# Mutations in a nanobody against a TetR family regulator

The target was a bacterial regulatory protein of the TetR family, from Actinomycetes.

Target sequence: MRSATAGENLRATAGADGTPSARDRIRDVAVVRFARSGFGASVRTVAADAGVSPALVIHHFGSKGALHAACDEHVLAWIVEAKRANMSRATNGQLLQVLAEADEYAPLLGYVLRSLQAGGDVARTFVQHMIDDALVYTGEAVAQGIAKPSVDEAARVRYLVLSALGTLLLALTLDEPETPEDLGTYVRRFLDEQYLPMVELYTQGFLTSRRMLDDYLLYVGDPPSSAAPASSATAGPDQAGPDAPSPLPDPVPPSP

Starting nanobody (VHH), numbered sequentially along the chain: QVQLVESGGGLVQAGGSLRLSCAASGSINSIYYMGWYRQAPGKQRELVAAILSSGRLHYGDFVKGRFTISRGNAKNTVYLQMNSLSVEDTAVYYCAALVKGESGISRTYWGQGTQVTVSS

Co-folded model of the target and the binder:
């Protein structure tokens, strides 16, 4: 309930005099309520938050479902504006961090996370934006020599984005904040805690040999010319020896 | 197996316009995005504009409002309309495409680059 005023900063003023319409104010209040309490929150609760009758909410929107749809539409526009306002960092695949760092985005972050848990249209659009940004960002990073090329660039990006979001959503499910703490602070702390293992894995790897990767590339066909073929005898599997760590579980084959 | 062919670079006066074009050909199943990067001497290569298969657009911060990326009617062709050019826009401009090949594996391909020079 802390940032009803943050909802009022979501877009340009509604009228020539700068005052939001009653409909827009109720919608903005609903975005905040759904962000905090989830989409099970009632029309009566939204009306109480807005200081109006439930009848007035129904007058403006027609139903709870129509109110939810109006909120979704507004939030989708807000995601686009947040990306535009933070273009350098959003394009570099940091959109979630941008949303977590600024108090003005707290309702947006909360709404998006609730949508990710529910699997709705806002969630699908947010994930698509993150994947698209990451496709472009990692391409630039590879061109600059900051990141290694991938056997399959699009597949790597999808894995990185879904793994990061999945880790966060599971952490929120298992360790939901017990005190009134804004969601942005929780997300920033979580990202800080993941930094060391993430950086270690991405800079050093986990496995000591390429054997699993090379076997997989033979399984799925002719690897790219930049990949080392499994038949490179001088790279010698014997250098791993019998002390090599246990292999990870077999990867899932690519979809037909 | 994939080639990007660029055209449209050259010398232009400050305040002027140029239109770059790029066409991708070869063993292409689909394209995730096509776009333009630039590199000035002594600087890192940076995104200018990208258009994704969904139609969504990305622009570098320095571009906002001056350049427009669009898809051509010809398959796998993009254009970069550059307006209100300044001396800071002088760079080699590279077309790039993230291509899913017929093998199903995706890689980025680059054009050879075209010089854009903006004189004051």
């Amino acid at each position: 309930m802390r940032s009803a005023t943050a909802g009022e900063n979501l877009r340009a003023t509604a009228g020539a005099d700068g005052t939001p319409s009653a409909r827009d104010r109720i919608r903005d209040v609903a975005v905040v309520r759904f962000a905090r309490s989830g989409f099970g929150a009632s029309v009566r609760t939204v009306a109480a938050d807005a200081g109006v009758s439930p009848a007035l909410v129904i007058h403006h929107f027609g139903s709870k479902g129509a109110l939810h749809a109006a909120c979704d539409e507004h939030v989708l526009a807000w995601i686009v504006e947040a990306k535009r306002a933070n273009m350098s960092r959003a394009t570099n695949g940091q959109l979630l961090q941008v949303l977590a760092e600024a108090d003005e985005y707290a309702p947006l972050l909360g709404y998006v996370l609730r949508s990710l848990q529910a699997g709705g249209d806002v969630a699908r659009t947010f994930v698509q934006h993150m994947i698209d940004d990451a496709l472009v960002y990692t391409g630039e990073a590879v061109a600059q020599g900051i990141a290694k090329p991938s056997v399959d660039e699009a597949a790597r990006v999808r894995y990185l984005v879904l793994s990061a979001l999945g880790t966060l959503l599971l952490a929120l499910t298992l360790d939901e904040p017990e005190t009134p703490e804004d969601l942005g602070t929780y997300v920033r702390r979580f990202l800080d805690e993941q930094y060391l293992p993430m950086v270690e894995l991405y800079t050093q790897g986990f496995l000591t040999s390429r054997r699993m990767l090379d076997d997989y590339l033979l399984y799925v066909g002719d690897p790219p010319s930049s990949a080392a073929p499994a038949s490179s005898a001088t790279a010698g599997p014997d250098q791993a020896g019998p002390d090599a760590p246990s292999p990870l579980p077999d990867p899932v084959p690519p979809s037909p | 197996q994939v080639q990007l062919v660029e055209s449209g670079g050259g010398l232009v006066q400050a305040g002027g316009s140029l239109r770059l074009s790029c066409a991708a050909s070869g063993s292409i199943n689909s394209i995730y995005y096509m776009g333009w990067y630039r590199q000035a001497p002594g600087k890192q290569r940076e995104l200018v504009a990208a258009i994704l298969s969904s139609g969504r657009l990305h622009y570098g911060d320095f571009v906002k409002g001056r350049f427009t990326i669009s898809r051509g009617n010809a398959k796998n062709t993009v254009y970069l309309q550059m307006n209100s050019l300044s001396v800071e826009d002088t760079a080699v401009y590279y077309c790039a495409a993230l291509v899913k090949g017929e093998s199903g594996i995706s890689r980025t391909y680059w054009g050879q680059g075209t010089q854009v020079t903006v004189s004051s």

All structures and binding effects here came from computation, not from experiment.

## S54N and I105Y

Together, S54N in CDR2 and I105Y in CDR3 were predicted to boost binding over the starting design. Ser54 had only grazed target Asp132, whereas the longer Asn54 hydrogen-bonded to it. Tyr105 lay against target Val151 and Asp152, as Ile105 had, and binder His58 gained contact with target Tyr137. An amide donating to a carboxylate was a plausible source of the gain, although neither mutation was tested alone. This candidate became the current lead.

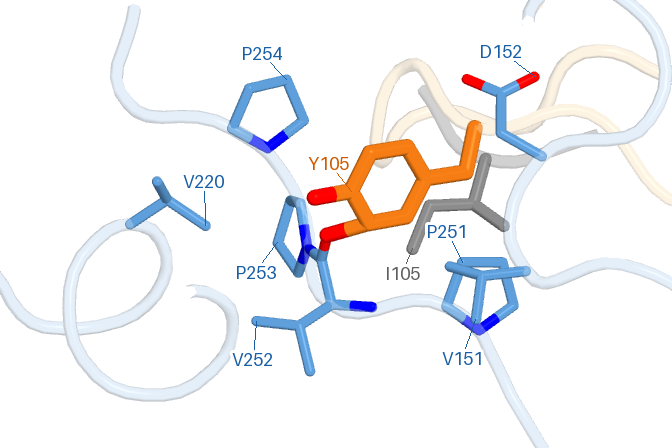
I105Y beside target Val151 and Asp152, with the old side chain gray, the new one orange and target residues blue. The close-ups each come from a single predicted structure, whose polar contacts are dashed; the text goes by what most predictions agree on, which may be fewer bonds.

## L52V and G104P

Pairing L52V in CDR2 with G104P in CDR3 was expected to hurt badly. Leu52 had rested against target Asp132, and Gly104 had skimmed target Asp152. The candidate could not be placed reliably on the target, so its contacts were unknown. Proline may have restricted a loop that needed glycine's flexibility, but the shorter valine could also have contributed.

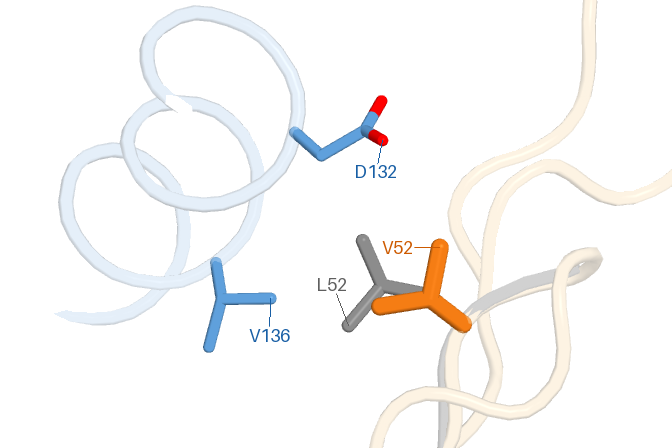
L52V overlaid on the current lead's pose, near target Asp132 and Val136.

## L52T and Y105I

L52T with the reversion Y105I was predicted to boost binding greatly. Thr52 kept leucine's contact with target Asp132, while Ile105 touched target Asp152 but lost Val151. The nanobody shifted, and its Arg56 gained a salt bridge to target Glu73, a hydrogen bond to His129 and contact with Asp133. In the framework, Gln44 and Arg45 let go of target Gln144, and Leu47 left target Val136.

A small, polar threonine may have suited the acidic surface better than leucine, letting CDR2 settle, though the reversion's share could not be separated. This candidate became the current lead, carrying Thr52, Asn54 and the original Ile105.

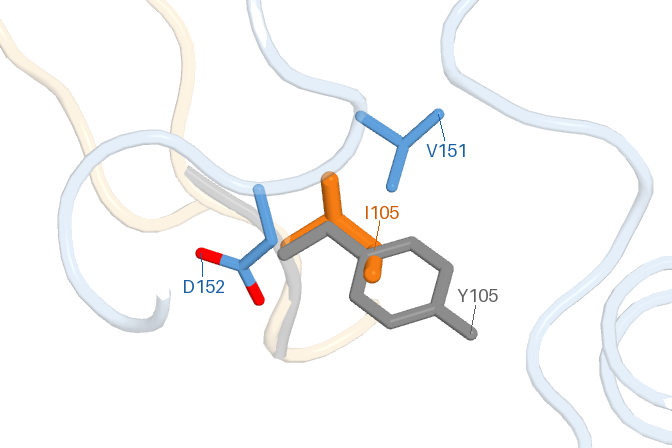
Y105I near target Val151 and Asp152, with the old binder overlaid on the new pose.

## L98I and R107S

The CDR3 mutations L98I and R107S were predicted to diminish binding sharply. Leu98 had nestled against target Leu135 and Glu153, while Arg107 lightly brushed target Ser150, Val151 and Glu153. No dependable complex emerged. Isoleucine branches closer to the backbone and may have fitted poorly, while serine removed a positive charge near an acidic loop. Neither was kept.

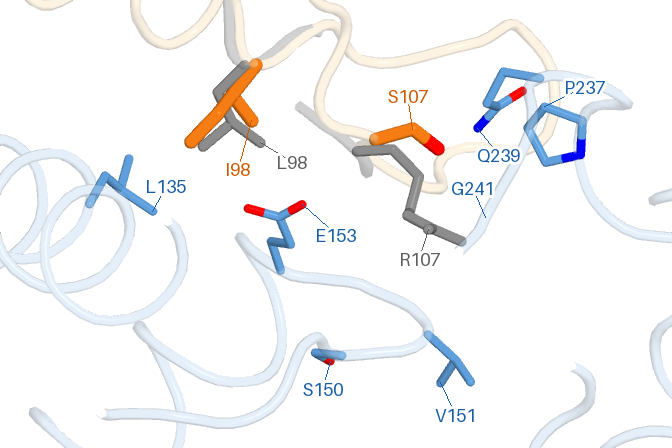
L98I and R107S on the current lead's pose, with target Leu135, Ser150, Val151 and Glu153.

## L98R and R107N

A candidate carrying L98R and R107N was expected to hurt severely, and its position on the target was unresolved. Arginine put a charge where binder Leu98 had met the hydrophobic target Leu135, and asparagine removed the charge of binder Arg107 near target Glu153. Either could have accounted for the loss, and the current lead stood.

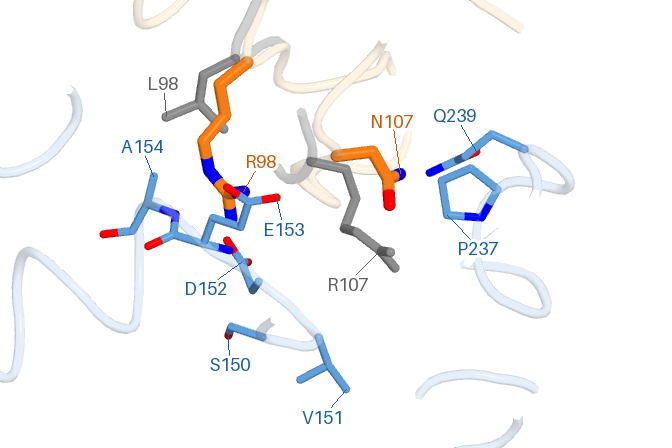
L98R and R107N on the current lead's pose, beside target Ser150 through Ala154.

## Y33F and H58I

Binding was predicted to diminish greatly with Y33F in CDR1 and H58I in CDR2. Phe33 preserved tyrosine's contacts with target Leu135 and Val136. His58 had touched target Val80, Asp133 and Val136 and hydrogen-bonded to Asp133, but Ile58 retained only Val136.

The nanobody also moved: its Tyr37 switched its hydrogen bond from the backbone of target Glu140 to that of Val136, and its Leu47 lost target Glu140. The contacts pointed toward the missing histidine interactions, without excluding a role for the tyrosine hydroxyl. Both mutations were dropped.

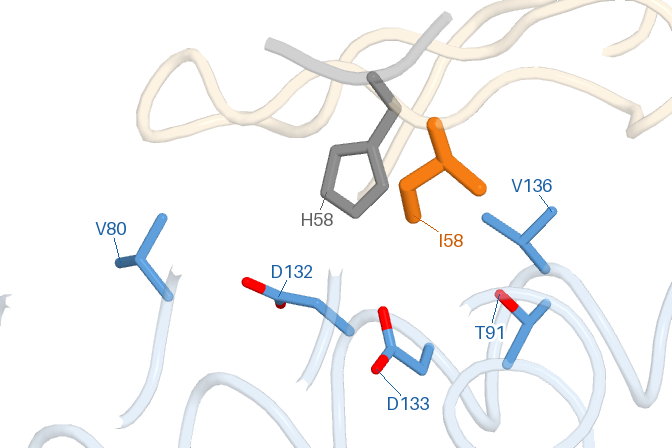
H58I among target Val80, Asp132, Asp133 and Val136.

## Y33I and R107N

Y33I combined with R107N was expected to hurt a great deal. The nanobody adopted a different pose, with Ile33 against target Leu217 and Leu218 in place of tyrosine's partners, Leu135 and Val136. Asn107 made no lasting contact where arginine had skirted the target loop. The aromatic ring may have helped hold the original site, though its effect was not isolated.

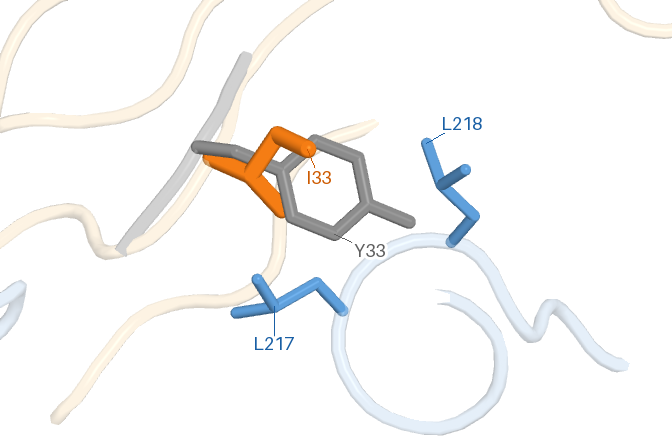
Y33I near target Leu217 and Leu218, with the old binder overlaid on the new pose.

## R56Y and L98Y

Introducing tyrosines through R56Y and L98Y was predicted to diminish binding steeply. Binder Arg56 had formed salt bridges with target Glu73 and Asp133, hydrogen-bonded to His129 and leaned on Leu76. A neutral ring could not replace those salt bridges, and Tyr98 may have been too bulky for leucine's place beside target Leu135. No trustworthy pose was available to check either idea.

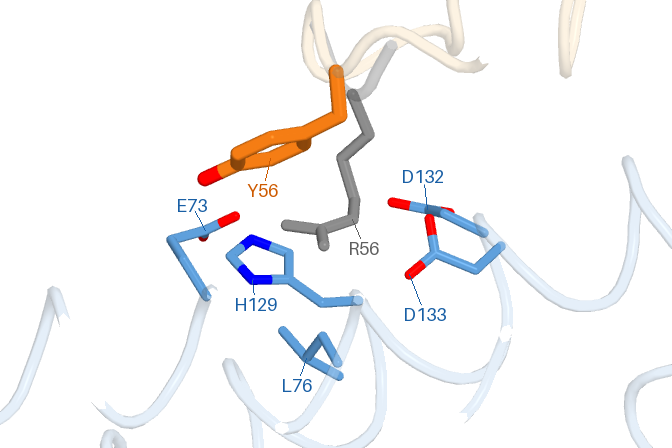
R56Y on the current lead's pose, among target Glu73, Leu76, His129, Asp132 and Asp133.

## K100R and I105L

In CDR3, K100R and I105L were expected to hurt heavily. Lys100 had made no persistent target contact, and Ile105 had touched target Asp152. The candidate had no well-defined placement, and the old contacts did not explain so large a loss from such conservative mutations.

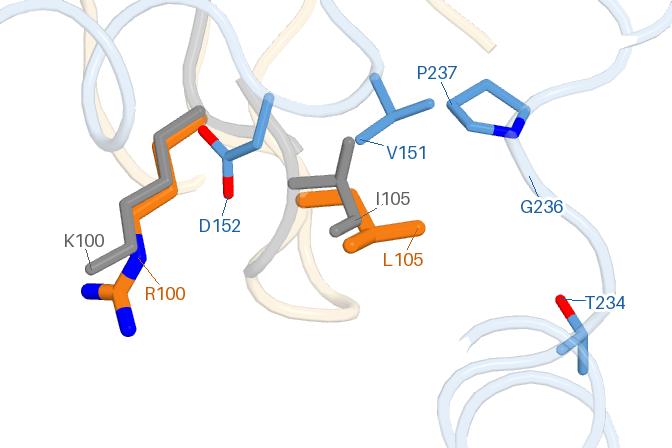
K100R and I105L on the current lead's pose, with target Val151, Asp152, Thr234 and Pro237.

## Y33W and H58W

The double tryptophan candidate, Y33W with H58W, was predicted to diminish binding drastically and yielded no credible complex. Binder Tyr33 and His58 had both lain against target Val136, so larger rings may have crowded that helix. Tryptophan might also have failed to reproduce histidine's hydrogen bond to target Asp133.

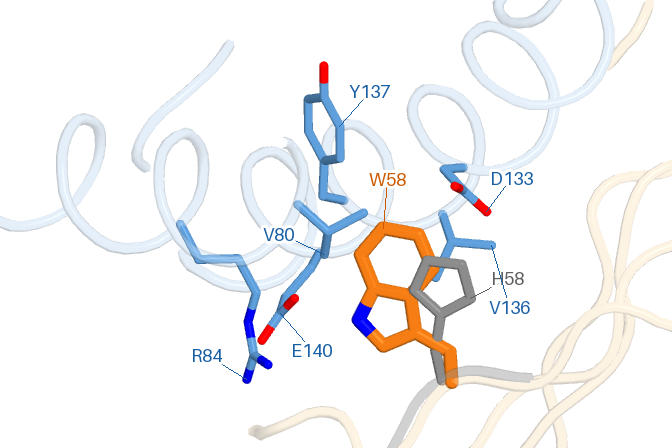
H58W on the current lead's pose, near target Val80, Arg84, Asp133, Val136 and Tyr137.

## Y32N and R107L

Y32N in CDR1 and R107L in CDR3 were together expected to hurt greatly. Tyr32 had covered target Leu135 and Ala154, a nonpolar patch that a small amide would probably cover poorly. Leucine took away binder Arg107's charge near target Glu153. These remained inferences, since the candidate's pose was uncertain.

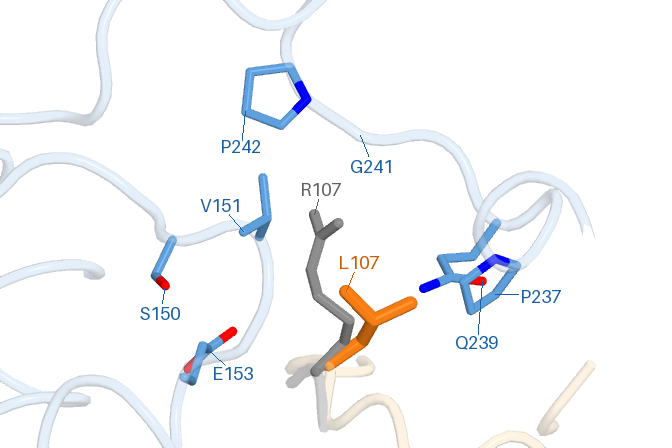
R107L on the current lead's pose, near target Ser150, Val151 and Glu153.

## R56Q and R107P

With R56Q and R107P, binding was predicted to diminish sharply, and no reliable arrangement was found. Glutamine could offer hydrogen bonds but lacked the charge that had paired binder Arg56 with target Glu73 and Asp133. Proline may also have distorted the backbone between binder Ser106 and Thr108, both of which had hydrogen-bonded to target Glu153.

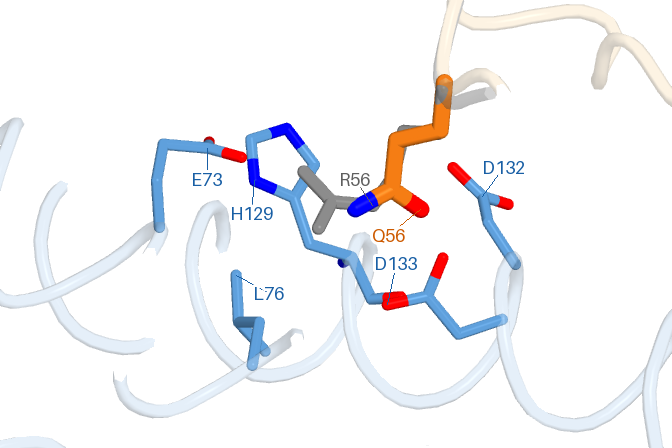
R56Q on the current lead's pose, with target Glu73, Leu76, His129, Asp132 and Asp133.

## Y33N and R56A

Shortening side chains through Y33N and R56A was expected to hurt severely. Asparagine removed the ring that had met target Leu135 and Val136, and alanine could make none of arginine's salt bridges to target Glu73 and Asp133. Nonpolar and charged contacts probably suffered together, though the candidate could not be positioned with confidence.

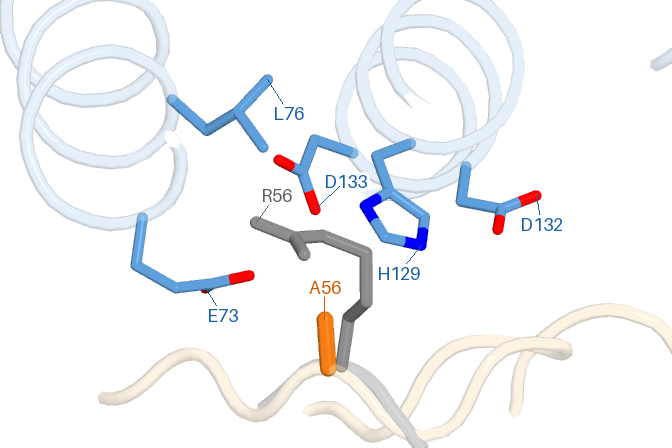
R56A on the current lead's pose, near target Glu73, Leu76, His129, Asp132 and Asp133.

## I105L and R107M

I105L plus R107M was predicted to diminish binding greatly. Local changes were small: Leu105 still met target Asp152, and Met107 grazed target Val151 and Glu153, though no longer Ser150. The nanobody shifted, however, so that its Arg56 lost the salt bridge to target Glu73 and its packing against Asp133, and its His58 left target Val80. Changes in CDR3 thus appeared to loosen CDR2's hold. The current lead was retained.

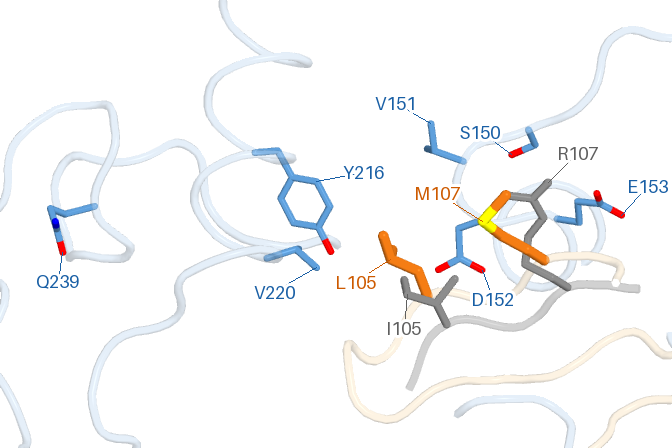
I105L and R107M beside target Ser150, Val151, Asp152 and Glu153.

## S30G and R107K

S30G in CDR1 with R107K in CDR3 was expected to hurt. Neither Ser30 nor Gly30 held a steady target contact. Lys107 brushed target Val151 and Glu153 but not Ser150, and binder Arg56 lost its salt bridge to target Glu73. Retaining a positive charge may explain why this loss was milder than with other Arg107 replacements, although the partner mutations differed. Neither mutation was carried forward.

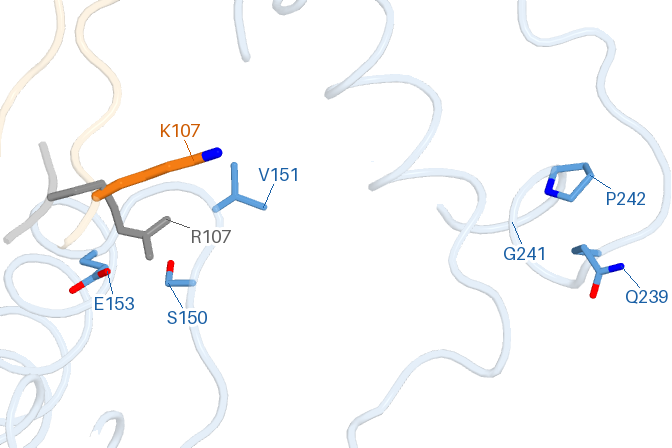
R107K near target Ser150, Val151 and Glu153.

## The design with L52T and S54N

The best candidate overall differed from the start only by L52T and S54N, which together were predicted to boost binding greatly. Its interface was modelled with moderate confidence.

Final sequence: QVQLVESGGGLVQAGGSLRLSCAASGSINSIYYMGWYRQAPGKQRELVAAITSNGRLHYGDFVKGRFTISRGNAKNTVYLQMNSLSVEDTAVYYCAALVKGESGISRTYWGQGTQVTVSS

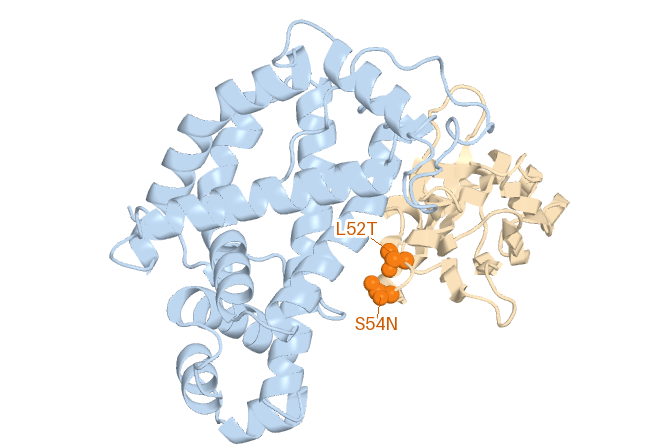
The whole final complex, with the target pale blue, the binder pale orange and the L52T and S54N side chains as orange spheres.

## What the predictions favored

Against the target's acidic helical surface, the predictions favored a polar CDR2: small Thr52 and hydrogen-bonding Asn54 at target Asp132, a long, positive Arg56 bridging target Glu73 and Asp133, and His58 bonding to target Asp133. The nonpolar patch around target Leu135 and Val136 suited the binder's aromatic Tyr32 and Tyr33 and aliphatic Leu98.

In CDR3, Ser106 and Thr108 supplied hydrogen bonds along target Asp152 to Ala154, and the best candidate kept Ile105 and Arg107 beside them. Framework Tyr37, Leu47 and Trp110 met the target around Glu140 and Ala143, while binder Asp61 paired with target Arg84. These framework residues, like Ser106 and Thr108, were never varied.

Because mutations came in pairs, preferences at single positions remained tentative. Overall, the predictions argued against neutralizing binder Arg56 or Arg107, resizing the rings at 32, 33 and 58, replacing Leu98, or putting proline at 104 or 107. They also favored caution with conservative CDR3 swaps, even where direct contact with the target was light.